The target is the gamma-butyrobetaine hydroxylase-like N-terminal domain-containing protein from Anatilimnocola.

Target sequence: MSADFATIPPQSVRRDHSAGVLHIAWHDGLAAAVKYPLVRVACSCARCVDEVTGKRLIDITDIDPLVIAQELQGVGSYAIRIQWSDGHNTGLYTWPQLRALSESSVA

Starting nanobody, numbered sequentially along the chain: QVQLVESGGGSVQAGGSLRLSCAASGYTSSDYNVAWFRQAPGKGDERVAVIRTSDGTTNYADSVKGRFTISQDNAKNTVYLQMNSLKPEDTALYYCASWGFESPDELRANWGQGTQVTVSS

Computed backbone of the complex, before any changes:
């Protein structure tokens, strides 16, 4: 099961505004509560990552520490988009990206 | 609460056909994805095919393209996997999963128990 998590959706993704976290749970039992600024700074869109070099164009100091995920939207069969309170809405979070974020938050 | 029940598995000779069904209940939205996965002995899970129920968009693993077809019957809340030209390599436990937003705050995935497909040479 572990090798195919890239194609397997998370068991759940839930916004928790009172704690300021995105809860992500996986079928194999991994569960993470990731602070919204950490989710926001992990965006991979062209405004956040240079598409030629792969270098991140933002870091945590660029992110409003009170940023909130205002909406989650499904994208195709492979990702979600997050509407952020700072106006950013161009980022996709694929299942592998959400898994990596979950693993790094519990490490 | 979403529940998924698979059926249609069994044994078949190479070159044969089977049709799997994934019957669903408990959906609160018309926009969700249903996928078939398979787990062969000693191998990890492979996503075989997926359909988005709202617009019928499909995608397939390269290993099954041209041989398998995913489809839906929304009146019955059922997704099908038509498997043609079966090979011994297709032997696996086949299971369906669905995911979508159960509320504006939460995306959830649900899993069936699986149905065995055995293809003998």
């Amino acid at each position: 099961m572990s090798a195919d998590f890239a194609t397997i959706p998370p068991q759940s993704v839930r916004r928790d505004h009172s704690a300021g976290v995105l809860h992500i749970a996986w079928h194999d039992g991994l569960a993470a509560a990731v602070k919204y600024p950490l989710v926001r700074v992990a965006c991979s869109c062209a405004r956040c990552v240079d598409e030629v070099t792969g270098k991140r164009l933002i870091d945590i100091t660029d992110i409003d520490p009170l940023v909130i995920a205002q909406e989650l939207q499904g994208v195709g069969s492979y990702a979600i988009r997050i509407q952020w309170s700072d106006g950013h809405n161009t980022g996709l979070y694929t299942w592998p990206q959400l898994r990596a974020l979950s693993e790094s938050s519990v490490a | 609460q979403v529940q998924l029940v698979e059926s249609g598995g069994g044994s078949v000779q190479a070159g044969g056909s089977l049709r799997l069904s994934c019957a669903a209940s408990g959906y609160t939205s018309s926009d969700y994805n249903v996928a078939w996965f398979r787990q062969a002995p000693g191998k990890g899970d492979e996503r075989v095919a997926v359909i988005r129920t709202s617009d019928g968009t499909t995608n397939y693993a390269d290993s099954v393209k041209g041989r398998f077809t995913i489809s839906q019957d929304n009146a019955k809340n059922t997704v099908y996997l038509q498997m043609n030209s079966l090979k011994p390599e297709d032997t696996a436990l086949y299971y369906c999963a669905s995911w979508g937003f159960e509320s504006p705050d939460e995306l959830r995935a649900n899993w069936g128990q699986g149905t065995q497909v055995t293809v003998s040479s």

Every structure and outcome here is a computed view of the interface, with no laboratory measurement behind it.

## Round 1: T53S

The T53S variant is predicted to bind about as strongly as the incumbent, here the starting design. The substitution removes a methyl group in the binder's CDR2. Neither threonine nor serine makes steady contact with the target, which probably explains the indifference, and T53 stays.

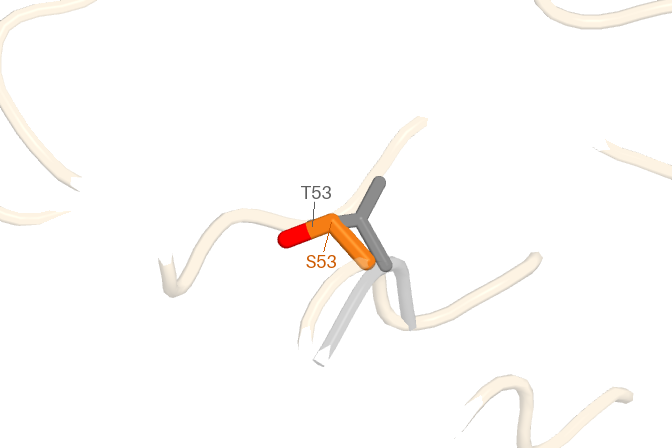
T53S, with the old side chain in gray and the new in orange; target residues, blue in close-ups, are too distant to appear. Only one of the repeated predictions is pictured each time, with dashes for its possible hydrogen bonds; some don't hold up in repeat predictions, and the text doesn't count them.

## Round 2: F101K + D105E + R108Y

With F101K + D105E + R108Y, binding is expected to fall sharply. In the incumbent's CDR3, F101 rests on target L72, Q73 and G74, D105 forms a backbone hydrogen bond and a salt bridge with target R15, and R108 grazes target Q11 and S12. The variant cannot be placed reliably. Trading an aromatic ring for a charge and lengthening the acid could each disturb the fit, but their effects cannot be separated. All three are dropped.

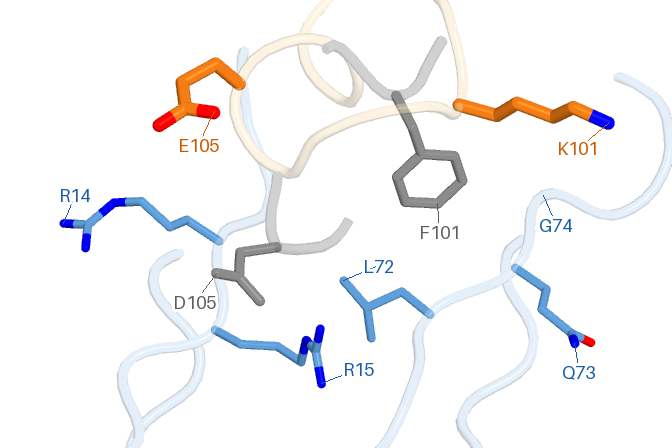
D105E and F101K laid onto the incumbent's pose, beside target R14, R15 and L72 to G74.

## Round 3: L107G

L107G is predicted to be highly detrimental to binding. The binder's L107, in CDR3, lies against the target strand residue V13 and hydrogen-bonds to it backbone to backbone. With glycine, no dependable binding arrangement emerges. Glycine retains the backbone groups, so the likely costs are lost hydrophobic contact and a more flexible loop. Leucine is kept.

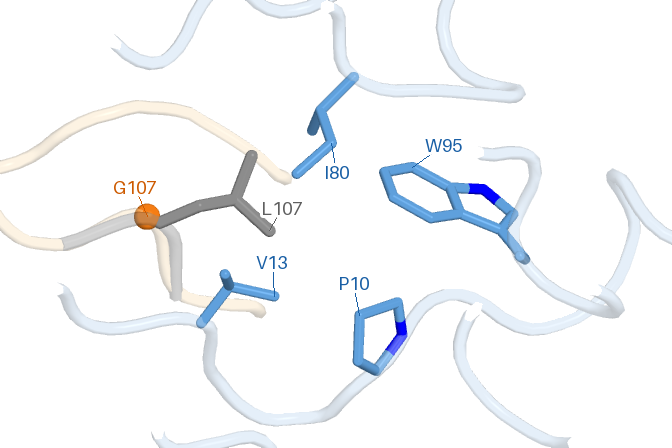
L107G near target P10, V13, I80 and W95.

## Round 4: A109W

The A109W interface is likely worse than the incumbent's. The binder's A109, further along CDR3, touches target Q11 and pairs with its backbone. The tryptophan variant has no well-defined placement, suggesting that a bulky side chain fits poorly where the two backbones approach so closely. Alanine remains.

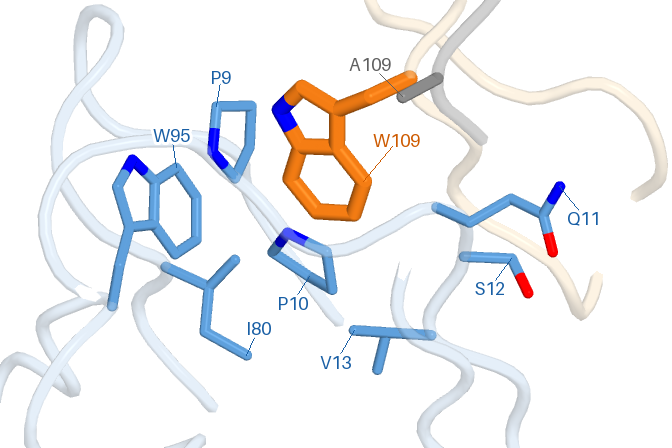
A109W beside target P9 to V13, I80 and W95.

## Round 5: N33V + F101N + E106I

In the N33V + F101N + E106I variant, the predicted association is weaker than in the incumbent. In CDR1, V33 adds target G76 to the S77 contact that asparagine made, and in CDR3, I106 rests on target R14 as glutamate did. N101, however, only brushes target L72, where phenylalanine covered L72 to G74.

Elsewhere, binder F37, W99 and L107 gain contacts with target T7, P10 and L72, respectively, while W99 leaves target S77. The lost nonpolar cover at 101 is a plausible but unproven cause, and the set is discarded.

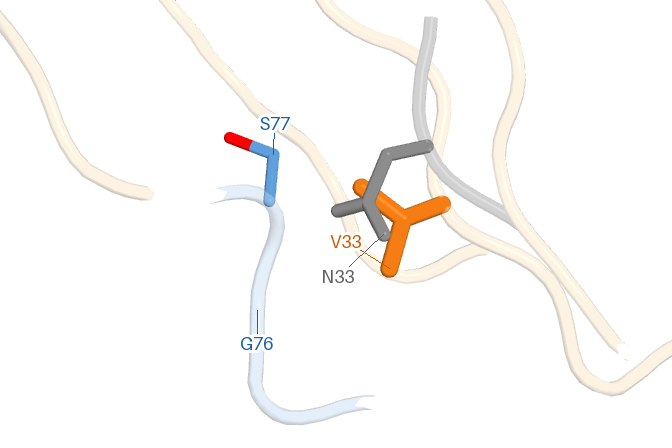
N33V beside target G76 and S77.

## Round 6: N33Q + W99S + E106W

For N33Q + W99S + E106W, binding is expected to drop far below the incumbent's. Binder N33 and E106 touch target S77 and R14, respectively, while W99 in CDR3 spans target P9, S77 and W95. The variant's position on the target is uncertain. Serine cannot replace so broad a ring surface, although the two enlarged side chains may also interfere. None is retained.

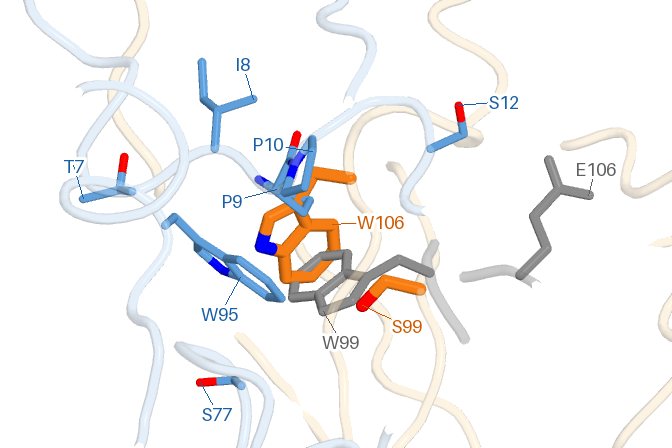
W99S and E106W laid onto the incumbent's pose, near target T7 to P10, S12, S77 and W95.

## Round 7: N33Y + P104K + R108E

Applied to this binder, N33Y + P104K + R108E is predicted to benefit binding. Y33 extends the contact with target S77 to G76 and hydrogen-bonds to the G76 backbone. In CDR3, K104 pairs with the backbone of target L72, whereas proline bonded to target R15. E108, like the arginine before it, hardly touches the target.

Binder L107 now reaches target W95, and framework residues F37 and R47 reach target T7. Binder R47 loses its bond to the backbone of target S77, and D105 its backbone pairing with target R15. No single substitution can be credited, and all three enter the new incumbent.

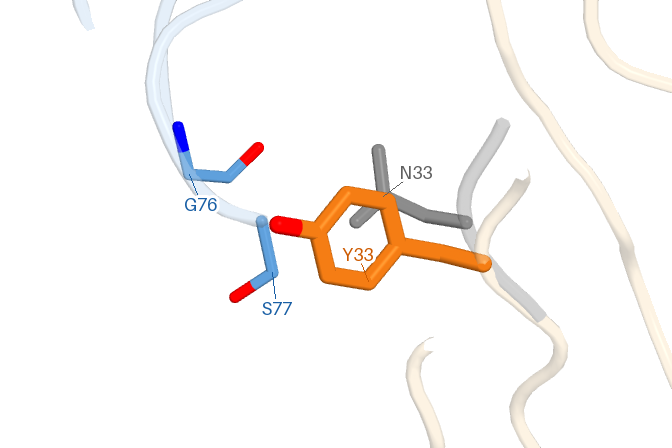
N33Y beside target G76 and S77.

## Round 8: Y33H + E106D + L107G

The interface of Y33H + E106D + L107G is likely much worse than the incumbent's, and no credible complex is found. The substitutions shrink three contacting binder residues: Y33 on target G76 and S77, E106 on target R14, and L107 on target P10, V13 and W95. Given round 3, glycine at 107 could account for the decline by itself. The incumbent stands.

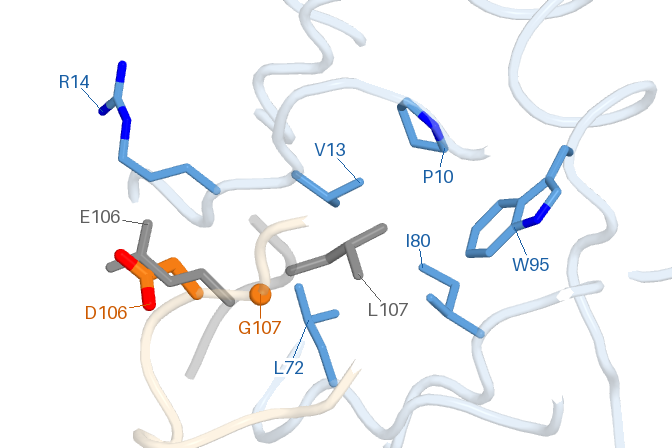
L107G and E106D near target P10, V13, R14, L72, I80 and W95.

## Round 9: L107F

In the L107F variant, the modelled association is stronger than in the incumbent. Phenylalanine keeps leucine's backbone pairing with target V13 and its contacts with target P10, V13 and the helix residue W95, and adds target P9 and I80. The larger ring appears to fill this hydrophobic pocket more completely.

Binder F37 shifts from target T7 to P9, Y33 loses its hydrogen bond to target G76, and F101 draws away from target L72. Despite these losses, F107 is carried forward.

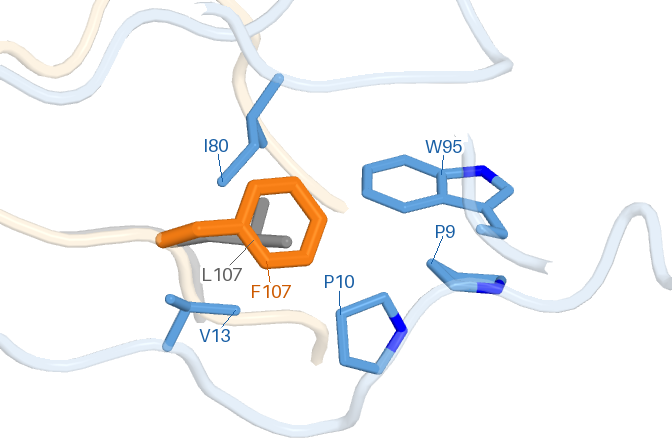
L107F among target P9, P10, V13, I80 and W95.

## Round 10: K104P

With K104P, binding is expected to decrease. The restored proline keeps lysine's backbone bond with target L72 and adds contact with target E71, while binder R47 regains its bond to the backbone of target S77. These contacts do not explain the decline. Proline may constrain CDR3 unfavorably, or lysine's charge may suit the nearby acidic target E71. K104 stays.

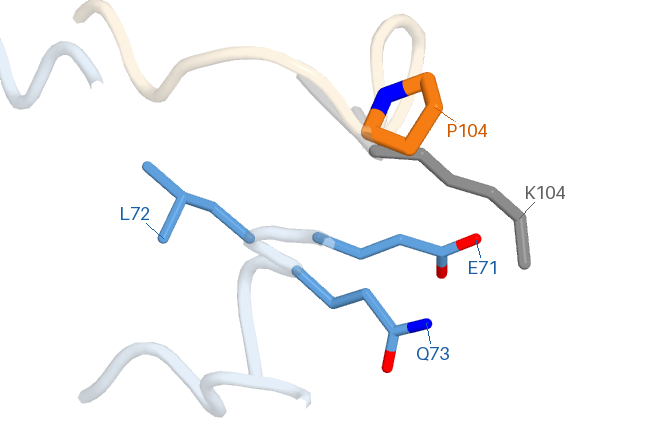
K104P beside target E71, L72 and Q73.

## Round 11: T53S + F101L + E106N

T53S + F101L + E106N is predicted to be beneficial for binding. In the incumbent, F101 now only skims the target, whereas L101 settles on target G74 and hydrogen-bonds through its backbone to target Q73. N106 gives up glutamate's salt bridge with target R14 but still lies against that residue, and gains a hydrogen bond to the backbone of target R15.

S53 remains out of contact and was neutral alone, so the gain probably comes from one or both CDR3 substitutions. All three are adopted.

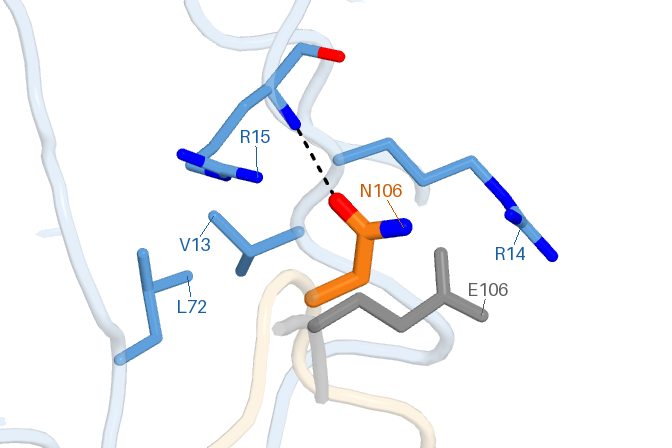
E106N near target V13, R14, R15 and L72.

## Round 12: D105S + E108I + A109S

The D105S + E108I + A109S interface is likely better than the incumbent's. S105 replaces aspartate's salt bridge to target R15 with a side-chain hydrogen bond and keeps its backbone bond. I108 rests on target S12, abandoning the salt bridge that glutamate has by now formed with target R14. S109 preserves the backbone pairing with target Q11 and adds hydrogen bonds to the backbone of target P10 and Q11. Alanine's contact with target P9 is lost, as is that of binder W111 with target Q11.

Short polar groups and close packing seem to outweigh two salt bridges, which often contribute little when exposed to water. The three are carried forward together, their individual shares unknown.

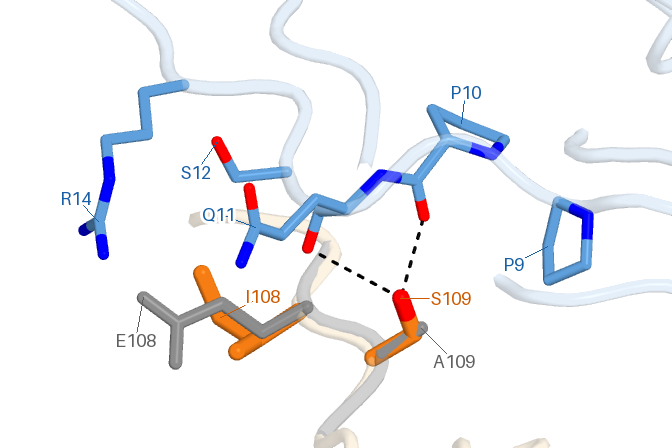
A109S and E108I beside target P9 to S12 and R14.

## Round 13: L101V + S103W + F107W

In the L101V + S103W + F107W variant, predicted binding is much weaker than in the incumbent. V101 loses leucine's hydrogen bond to target Q73 and scarcely reaches target G74. In CDR3, W103 spreads from serine's contact with target Q73 onto E71, L72, R81 and Q83. W107 keeps phenylalanine's contacts and adds target P9 and L72.

More contact need not mean a better fit: the tryptophans may crowd the interface, or the loss at 101 may dominate. The set is rejected.

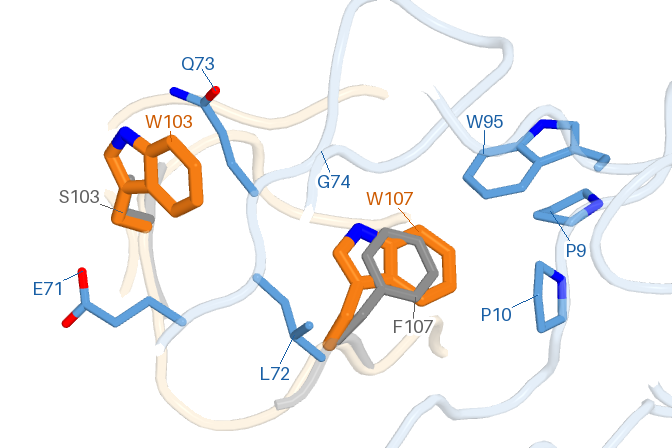
F107W and S103W near target P9, P10, E71 to G74 and W95.

## Round 14: S109K

With S109K, binding is expected to decrease steeply, and the binder cannot be positioned with confidence. Lysine removes the hydroxyl that bonds to the backbone of target P10 and Q11 and introduces a long, charged chain. Together with round 4, this suggests that binder position 109 needs a small residue. Serine is kept.

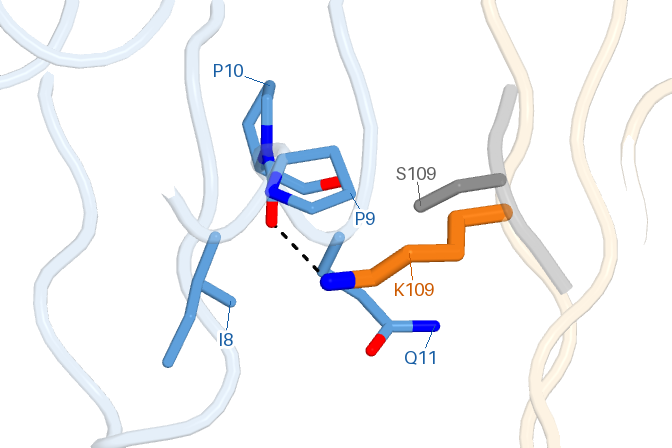
S109K beside target I8 to Q11.

## Round 15: S105T + F107H + S109W

S105T + F107H + S109W is predicted to be strongly detrimental to binding. T105 keeps the backbone bond to target R15 but loses serine's side-chain bond. H107 still pairs with target V13 yet gives up all of phenylalanine's packing. W109 loses serine's hydroxyl bonds and reaches into the pocket formed by target P9, P10, V13, I80 and W95, while binder W99 leaves target P9.

Filling the pocket from 109 appears to be a poor substitute for filling it from 107, though no substitution is isolated here. The incumbent is unchanged.

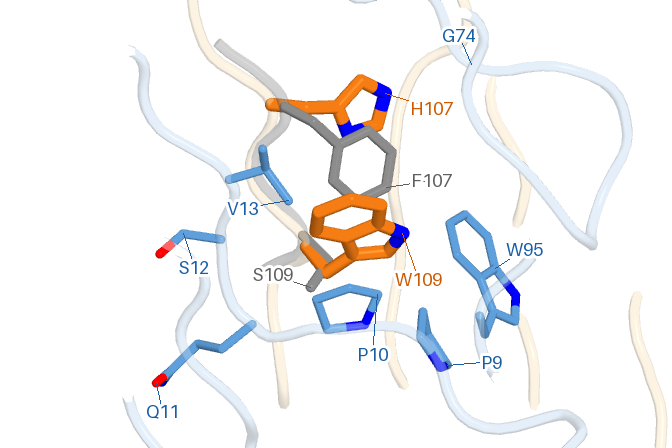
F107H and S109W near target P9 to V13, G74 and W95.

## Round 16: W99V + E102W + F107L

The interface of W99V + E102W + F107L is likely far worse than the incumbent's, and the complex is poorly defined. Valine replaces the ring lying on target P9 and S77, while tryptophan adds bulk where binder E102 only brushes target L72 and Q73. Leucine at 107 reverses round 9, but earlier designs tolerated it, so the other substitutions probably contribute. None is kept.

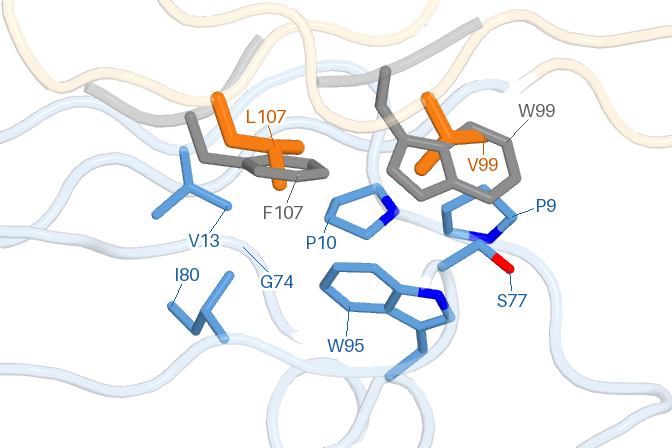
F107L and W99V near target P9, P10, V13, G74, S77, I80 and W95.

## Round 17: Y33F + G100S + S103D

In the Y33F + G100S + S103D variant, the predicted association is weaker than in the incumbent. F33 covers target G76 and S77 just as tyrosine does. In CDR3, S100 loses glycine's faint contact with target G74, and D103 only grazes target L72 and Q73, where serine lay against Q73. A stiffer backbone at 100 or an acid near target E71 might be responsible, but the contacts leave this open. The set is dropped.

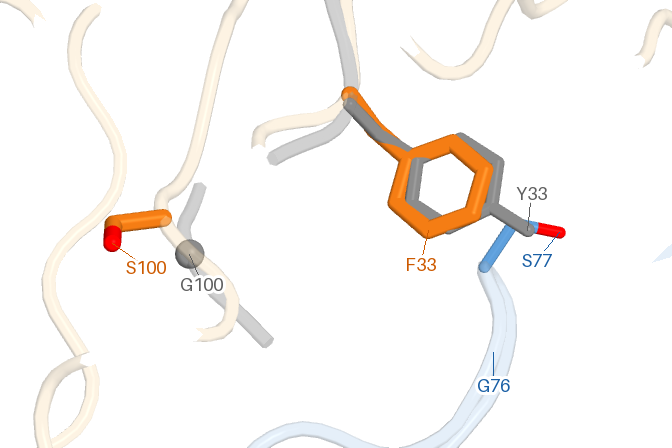
Y33F and G100S near target G76 and S77.

## What the target favors

The best design is that of round 12, with a confidently modelled interface and far better predicted binding than the start. It carries N33Y + T53S + F101L + P104K + D105S + E106N + L107F + R108I + A109S.

Final sequence: QVQLVESGGGSVQAGGSLRLSCAASGYTSSDYYVAWFRQAPGKGDERVAVIRSSDGTTNYADSVKGRFTISQDNAKNTVYLQMNSLKPEDTALYYCASWGLESKSNFISNWGQGTQVTVSS

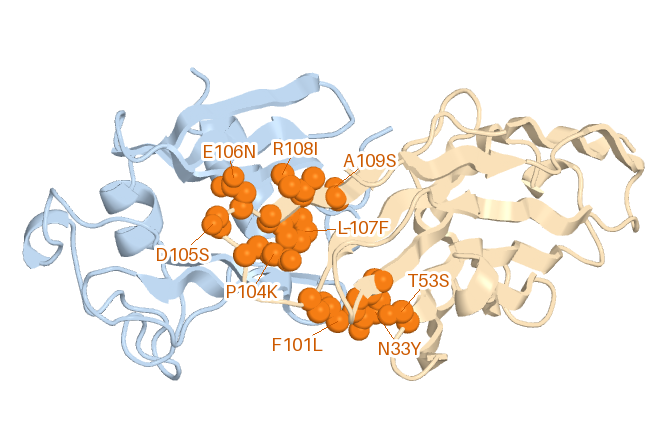
The final complex, with the target in pale blue, the binder in pale orange and side chains that differ from the start as orange spheres.

The predictions favor a CDR3 that makes backbone hydrogen bonds with two target strands, Q11 to R15 and L72 to Q73. The clearest side-chain preference is phenylalanine at binder position 107, in the hydrophobic pocket of target P10, V13, I80 and W95. Position 109 favors a small residue such as serine, and 104 favors lysine over proline.

Other preferences rest on combined substitutions. These are tyrosine at 33 and tryptophan at 99 over the target's loops, leucine at 101 against target G74, isoleucine at 108 against target S12, and short, neutral polar residues at 105 and 106. Salt bridges to target R14 and R15 appear dispensable. The unchanged framework residues F37, D45, R47 and W111 complete the interface around target I8, P9, H27 and S77.

The predictions disfavor glycine at 107 and large side chains at 109, and, less certainly, shrinking W99 or placing histidine or tryptophan at 107.